Designing a minibinder against a YtfJ family protein

Target, a YtfJ family protein from unclassified Endozoicomonas: MANVTVGAPLPAFTLQKEGKNIGKGKYEPFSSSELAGEATIFIAMAGHPAVPPKMEPVNKAVSEKFPEFRVASLINTKESPMGAGIFVKGEFKKAYKKAPTNLYLLDAEAVARDTLGLEKLSAFVAVLNAAGEVVYAFEGQTGDTEVAAILEAIESVK

Starting binder: SEKEEVEAQAEESKRVIRQVIARMRELIAEGKKLGGKGNIGENIEEFKKLIIEFGEIIKKLAKDLNEKELDAIMKEAYPVMMRFWKAQEEFLAN

Folding the sequences together gives this model.
Amino acid sequence: MANVTVGAPLPAFTLQKEGKNIGKGKYEPFSSSELAGEATIFIAMAGHPAVPPKMEPVNKAVSEKFPEFRVASLINTKESPMGAGIFVKGEFKKAYKKAPTNLYLLDAEAVARDTLGLEKLSAFVAVLNAAGEVVYAFEGQTGDTEVAAILEAIESVK
Amino acid sequence: SEKEEVEAQAEESKRVIRQVIARMRELIAEGKKLGGKGNIGENIEEFKKLIIEFGEIIKKLAKDLNEKELDAIMKEAYPVMMRFWKAQEEFLAN
Repeated sequence: MANVTVGAPLPAFTLQKEGKNIGKGKYEPFSSSELAGEATIFIAMAGHPAVPPKMEPVNKAVSEKFPEFRVASLINTKESPMGAGIFVKGEFKKAYKKAPTNLYLLDAEAVARDTLGLEKLSAFVAVLNAAGEVVYAFEGQTGDTEVAAILEAIESVK
Repeated sequence: SEKEEVEAQAEESKRVIRQVIARMRELIAEGKKLGGKGNIGENIEEFKKLIIEFGEIIKKLAKDLNEKELDAIMKEAYPVMMRFWKAQEEFLAN
């Protein structure tokens, strides 16, 4: 996360392929400026099966303690094995129906990875205040320490 | 009746999709018999063709399925795809 600075917004980026899920399996371009306006937890993962376990502790804790807090989920499908995009789109379609106010983002060109300076096969999480400024960020395997910090950060910005 | 026709379409579509899943499963079983030697590269290439076919069939036939039926199909396919992805990574690492 070489280009991420606590106290500043994320570096600006746009997604064209495929961008933001708008329901019914449809997508439109996304601007990172949409991460402002409402406090948000932003989670960016490479779309490889080895990556989701890195964020599972965070996903579980946030859904249990802050079920109404906005989540922005980004999947970098450039790093997905062949055919995995079918499953990612299926999961986003289901998730959108359950929580249509969350953001579900597909990044087929790894724009966010490159803009944020993330590692290959990365799992990244940032808690953003309503101005879109980073109050906490972490890249890697999350555990109890990272979960506690994330929950504290969410409490400070909700 | 219209209801019977919709149900018949759904059953036919599930059957076609499951045939592709079954063929992918067979290729994984053949690769295991070879112990990762000999024809592993050819099995990987044939499996890639089946992934493309699976994607095209899902695009065409998923409209015939309700959400529960489609979810069940995707859950059947995922473990097979996981085994292929793991086999491909092992092949490329060697």

All structures and binding effects here are computed, not measured.

1. The starting binder is our first template, the design each candidate is built on and compared with. I51W/D71W/A77Y replaces binder residues touching target Met82, Lys94 and Phe87, respectively. With these mutations in place, predicted binding is far weaker than for the template. No reliable pose emerges. Three large rings may crowd the interface, and tryptophan cannot keep Asp71's salt bridge.

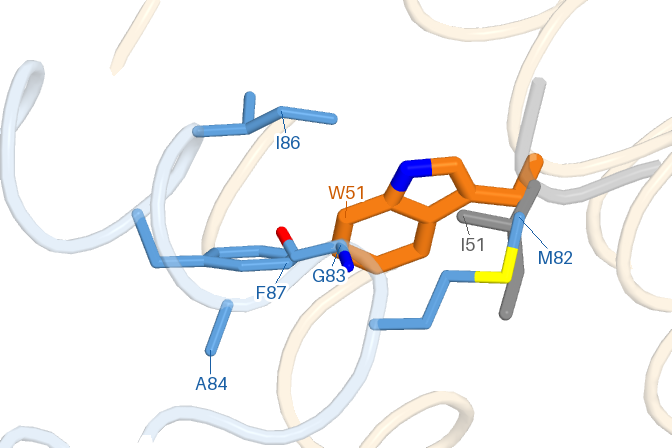
I51W on the template's pose near target Met82, Ile86 and Phe87, with the old side chain gray, the new orange and target residues blue. The close-ups each come from a single predicted structure, whose polar contacts are dashed; the description keeps to bonds found in a majority of the models.

2. In the binder, Ile52 rests on target Met82, Asp71 pairs with target Lys94, and Tyr78 lies against target Phe87. Introduce I52K/D71E/Y78K and you get a decline in predicted binding. All three contacts survive, but charged lysines probably suit these hydrophobic partners less well.

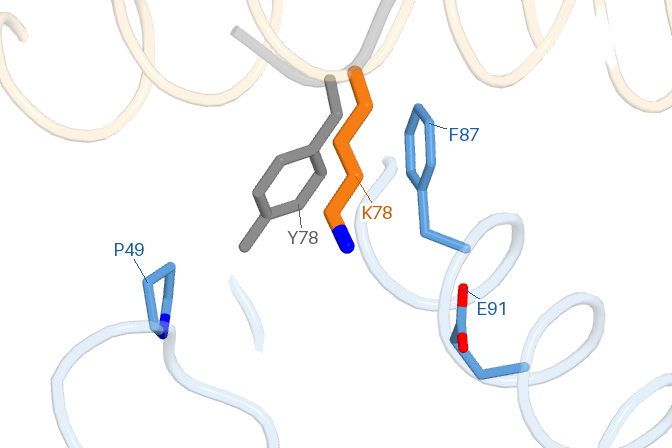
Y78K with target Pro49, Phe87 and Glu91.

3. K48D/F54W/M81S changes binder Lys48, against target Met82; Phe54, against target Ile86; and Met81, against target Gly83 and Phe87. The computed verdict is strongly unfavorable. The binder cannot be placed with confidence. Losing methionine's nonpolar bulk may contribute, but the effects are inseparable.

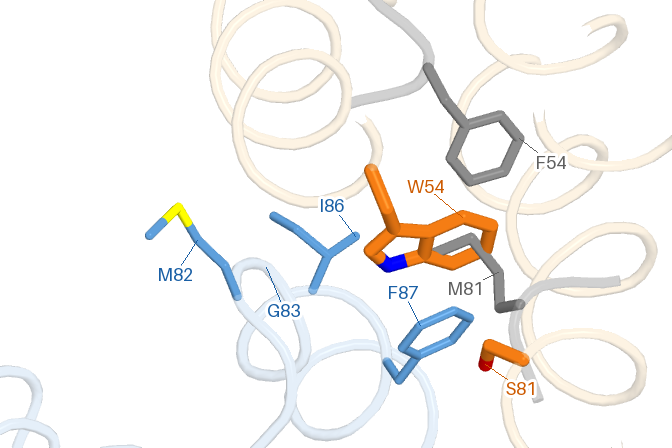
M81S and F54W with target Met82, Gly83, Ile86 and Phe87.

4. Binder Gly55 grazes target Ile86, the binder's own Met82 contacts target Pro49, and Glu89 hydrogen-bonds to target His48. Applying G55A/M82K/E89S yields a looser binder in the prediction. Ala55 now presses on target Ile86, but the other two contacts disappear, which may outweigh that gain.

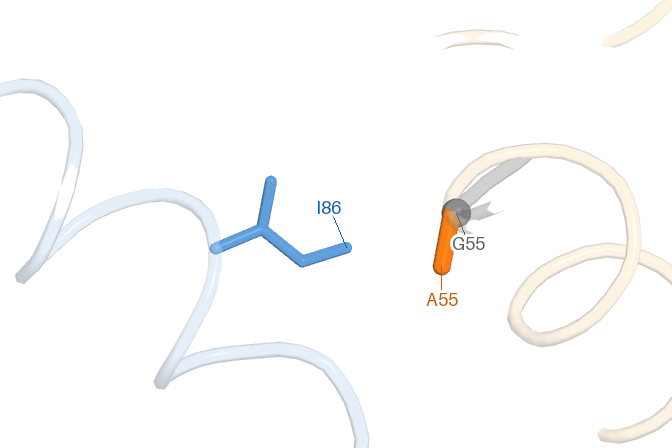
G55A with target Ile86.

5. E12D shortens an acidic residue in binder helix 1 that has no stable target contact. With it in place, predicted binding is about the same. Asp12 keeps the charge and also finds no partner. The template stays.

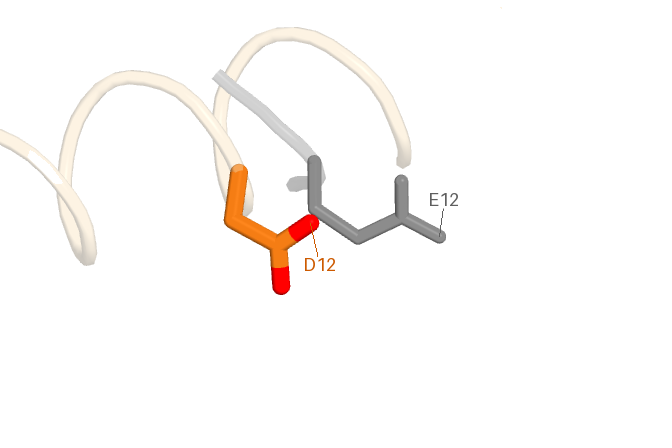
E12D, with no target residue close enough to draw.

6. Binder Glu67 forms a salt bridge with target Lys97, and binder Met82 meets target Pro49. Trp85 nestles among target Pro49, Pro81, Ala84 and Phe87, hydrogen-bonding to the backbone of target Met82. Introduce E67Q/M82I/W85M and predicted binding declines steeply. No dependable pose remains, plausibly because glutamine lacks the charge and methionine lacks tryptophan's broad ring and hydrogen-bond donor.

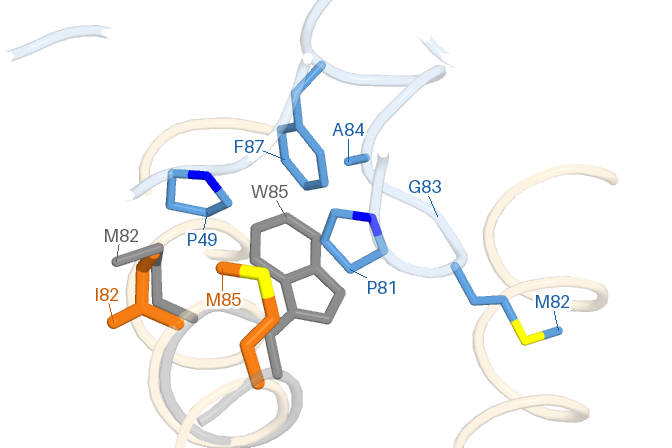
W85M and M82I on the template's pose, near target Pro49, Pro81, Ala84 and Phe87.

7. E12D/N43L/Q88E changes one residue in each binder helix, none in steady contact with the target. The computed verdict is favorable, and this candidate becomes the template. The new residues also stay off the target, although binder Phe54 gains contact with target Phe87. The benefit seems indirect. E12D alone was neutral, pointing to the other mutations or the combination.

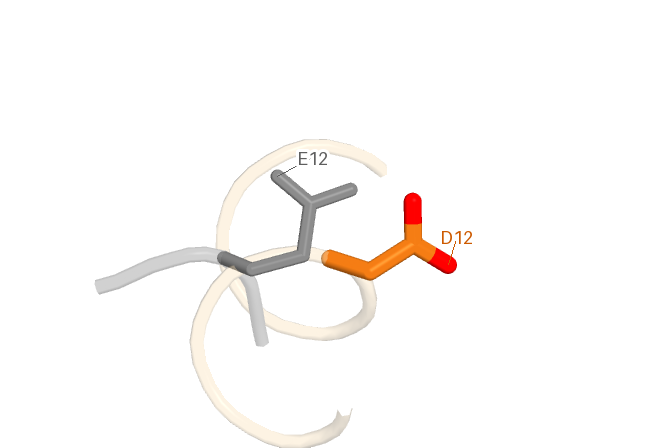
E12D, with no target residue in drawing range.

8. In this template, binder Glu89 only brushes target His48. Applying E89W yields a much looser binder in the model. Trp89 finds no lasting partner, but losing so faint a contact hardly explains the size of the drop.

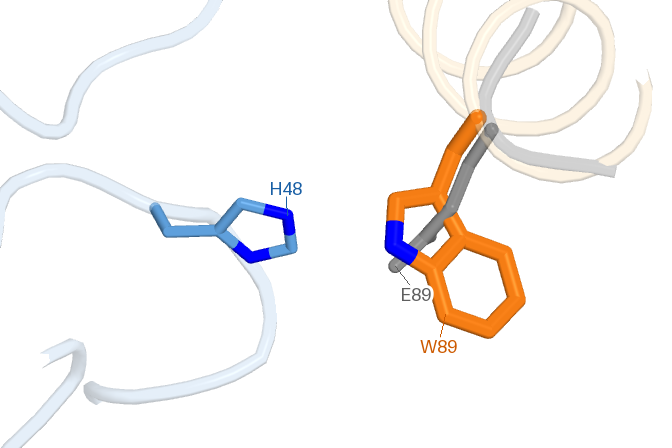
E89W with target His48.

9. K75A trims a lysine in binder helix 3 that lacks a steady target contact. With it in place, predicted binding matches the template, which is retained. Ala75 makes no contact either. Binder Asp71 no longer sits near the like charge of target Glu91, without evident benefit.

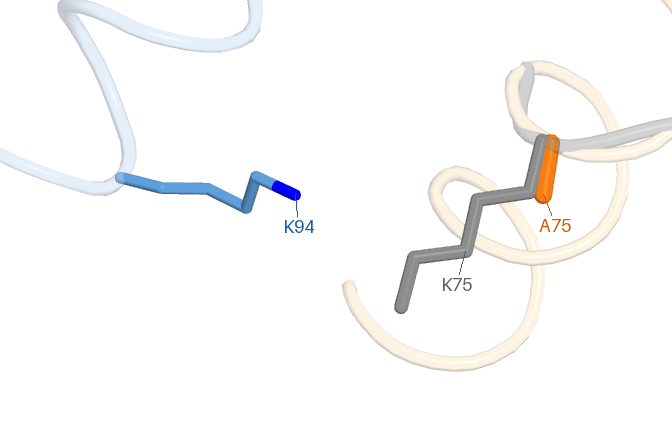
K75A with target Lys94.

10. Binder Ile52 and Ala77 contact target Met82 and Phe87, respectively, while Glu89 skims target His48. Introduce I52L/A77V/E89Y and you get a large predicted decline. Those contacts persist, but binder Phe54 leaves target Phe87 and Glu67 loses its packing against target Lys97. The altered shapes may disturb the wider fit.

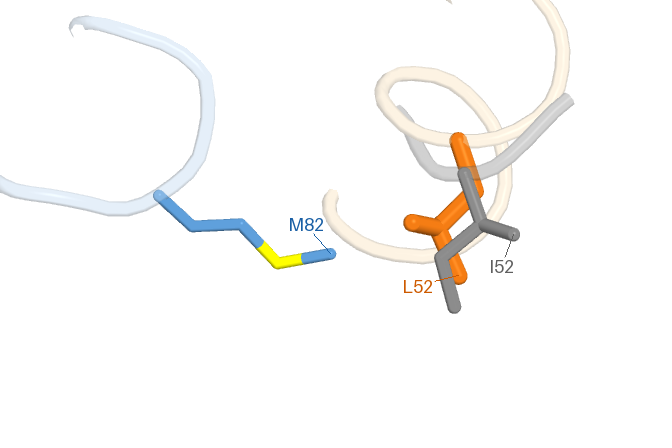
I52L with target Met82.

11. A77R replaces the small binder alanine lying against target Phe87. The predicted verdict is strongly unfavorable, with no trustworthy pose. A long, charged side chain probably cannot fit where a methyl group meets the aromatic ring.

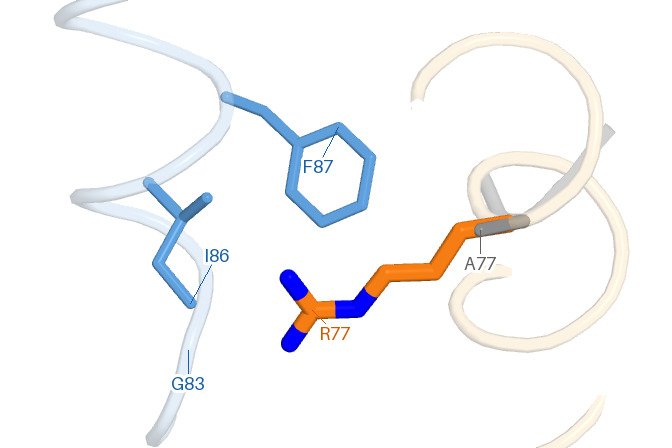
A77R on the template's pose, with target Gly83, Ile86 and Phe87.

12. Binder Glu67 lies along target Lys97 and pairs with its charge. Applying E67R yields a far looser binder by computation, with no well-defined placement. The reversal likely turns attraction into repulsion beside target Lys93, Lys94 and Lys97.

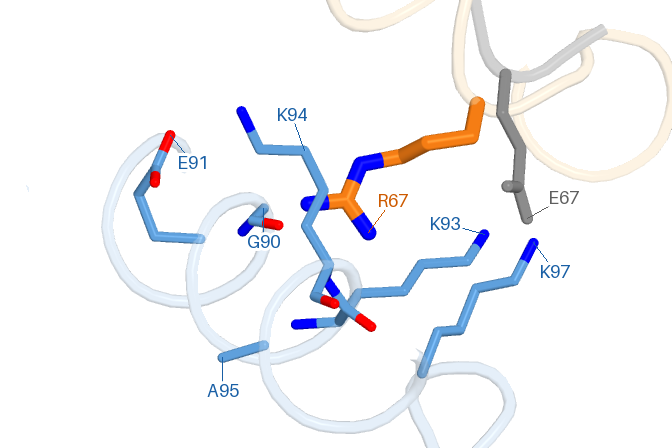
E67R on the template's pose, near target Lys93, Lys94 and Lys97.

13. M81Q alters the binder methionine covering target Gly83 and Phe87. With it in place, predicted binding is far weaker and the pose becomes uncertain. Glutamine is similar in length but polar, so this site appears to need hydrophobic character, consistent with the serine in candidate 3.

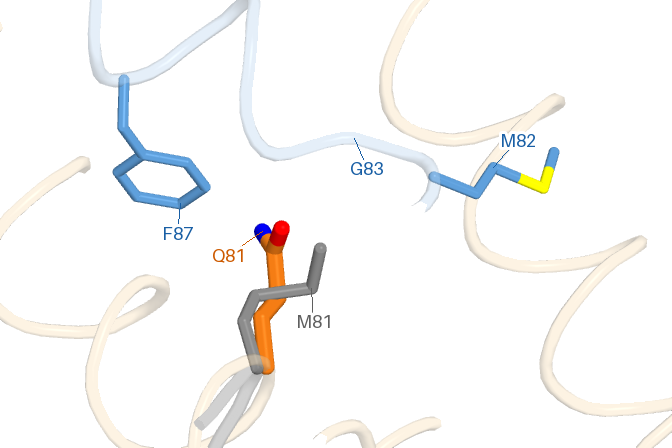
M81Q on the template's pose, with target Met82, Gly83 and Phe87.

14. Lys48, in binder helix 2, leans on target Met82. Introduce K48E and predicted binding falls sharply. Glu48 keeps that contact, but binder Phe54 and Glu67 lose their packing against target Phe87 and Lys97. The charge reversal may act indirectly, since the local contact offers no explanation.

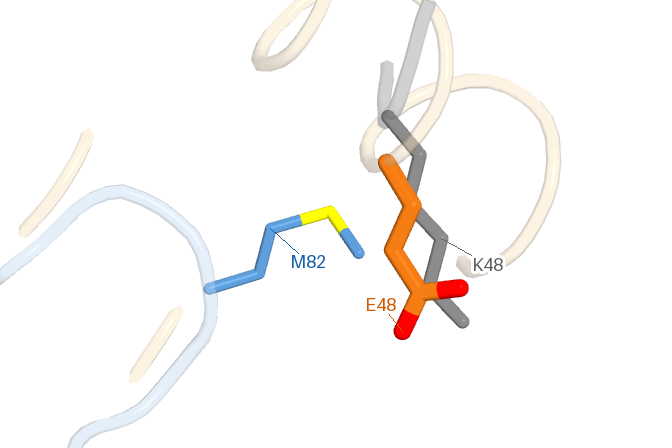
K48E with target Met82.

15. I73V removes one carbon from a residue in binder helix 3 with no steady target contact. The computed verdict is favorable, making this the template. Val73 stays off the target, but the pose shifts. Binder Lys48, Ile51 and Ile52 release target Met82, while helix 1 engages: Glu5 meets target Lys24, Gln9 hydrogen-bonds to target Lys93, and Val16 contacts target Gly83. Altered packing between the binder's helices may permit this.

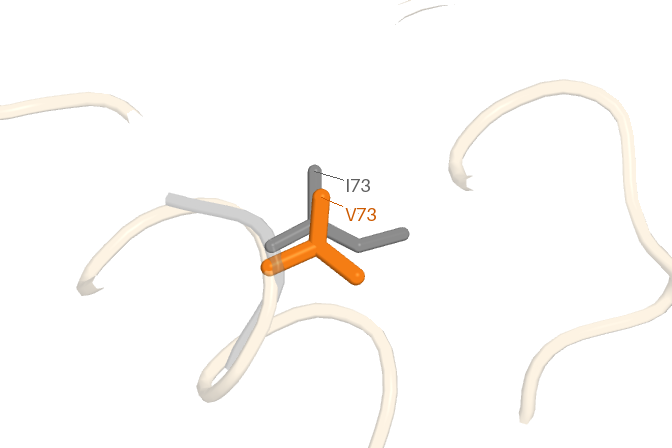
I73V, with no target residue near enough to show.

16. Binder Gln19 grazes target Met82, Lys75 now sits near the like-charged target Lys94, and Ala77 contacts target Phe87. Applying Q19F/K75D/A77I yields a looser binder in the prediction. Phe19 still only grazes, Asp75 finds no partner, and Ile77 keeps its contact. Despite gains elsewhere, binder Asp71 loses its salt bridge to target Lys94 and Met81 leaves target Gly83. Bulk at position 77 may contribute, as every candidate enlarging it scores worse.

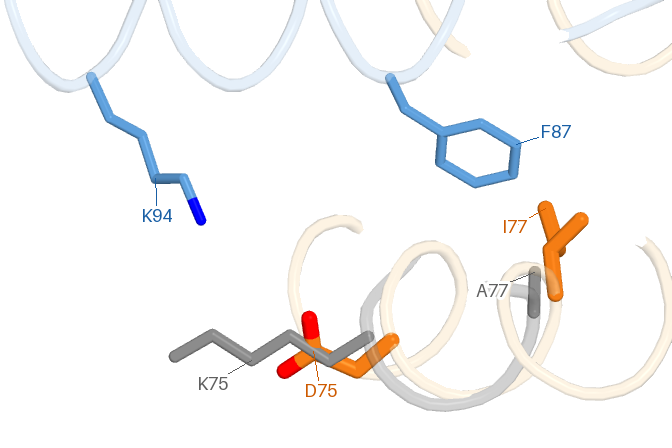
A77I and K75D with target Phe87 and Lys94.

17. I17L changes a residue in binder helix 1 that lightly touches target Ile86. With it in place, predicted binding is far weaker, and no convincing pose forms. That slight contact does not explain the loss; leucine's different branching may upset the helical bundle.

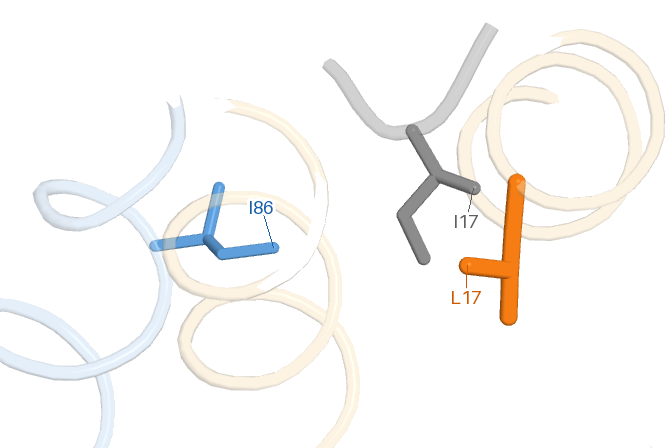
I17L on the template's pose, with target Ile86.

18. Binder Val16 sits against target Gly83 and Ile86. Introduce V16A and you get a decline in predicted binding. Ala16 loses both contacts and the pose shifts: binder Glu5, Gln9 and Arg23 lose their partners, while helix 2 returns to target Met82. Valine's branched side chain probably anchors helix 1.

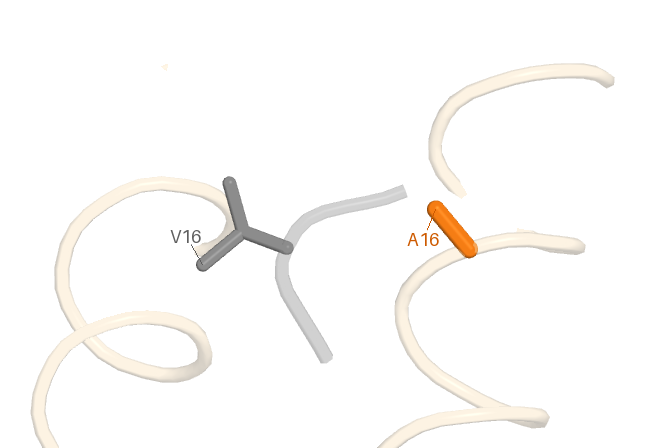
V16A, with the template laid onto the new pose and no target residue close enough to draw.

The best design is candidate 15, which carries E12D/N43L/I73V/Q88E and is predicted to bind far better than the start: SEKEEVEAQAEDSKRVIRQVIARMRELIAEGKKLGGKGNIGELIEEFKKLIIEFGEIIKKLAKDLNEKELDAVMKEAYPVMMRFWKAEEEFLAN

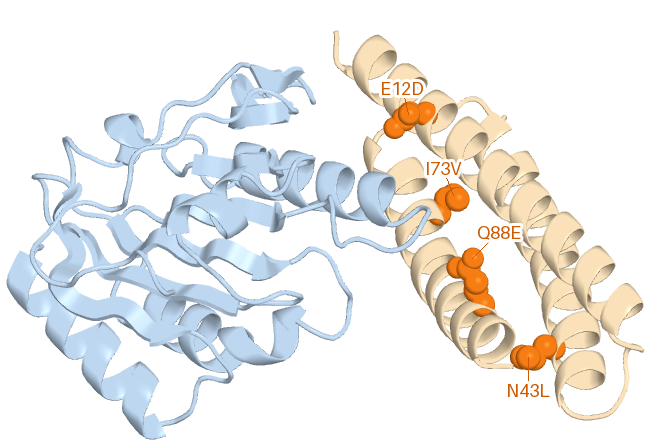
The final complex, with the target pale blue, the binder pale orange and side chains differing from the start as orange spheres.

The predictions favor a hydrophobic face over the target's stretch from Pro81 to Phe87. On binder helix 3, Met74, a small Ala77, Tyr78 and a nonpolar Met81 surround target Phe87. Trp85 supplies a broad ring for target Pro49, Pro81 and Ala84, plus a hydrogen bond to the backbone of target Met82. On helix 1, Val16 covers target Gly83 and Ile86, while Val20 and Arg23 contact target Met82. At the edge, acidic Glu67 and Asp71 pair with target Lys97 and Lys94, and polar Gln9 bonds to target Lys93.

In the binder, the predictions disfavor bulk at 77, polarity at 81, charge reversal at 48 or 67, large aromatics at 89, alanine at 16 and leucine at 17. Positions outside the interface also deserve attention, since both predicted gains come from mutations with no steady target contact.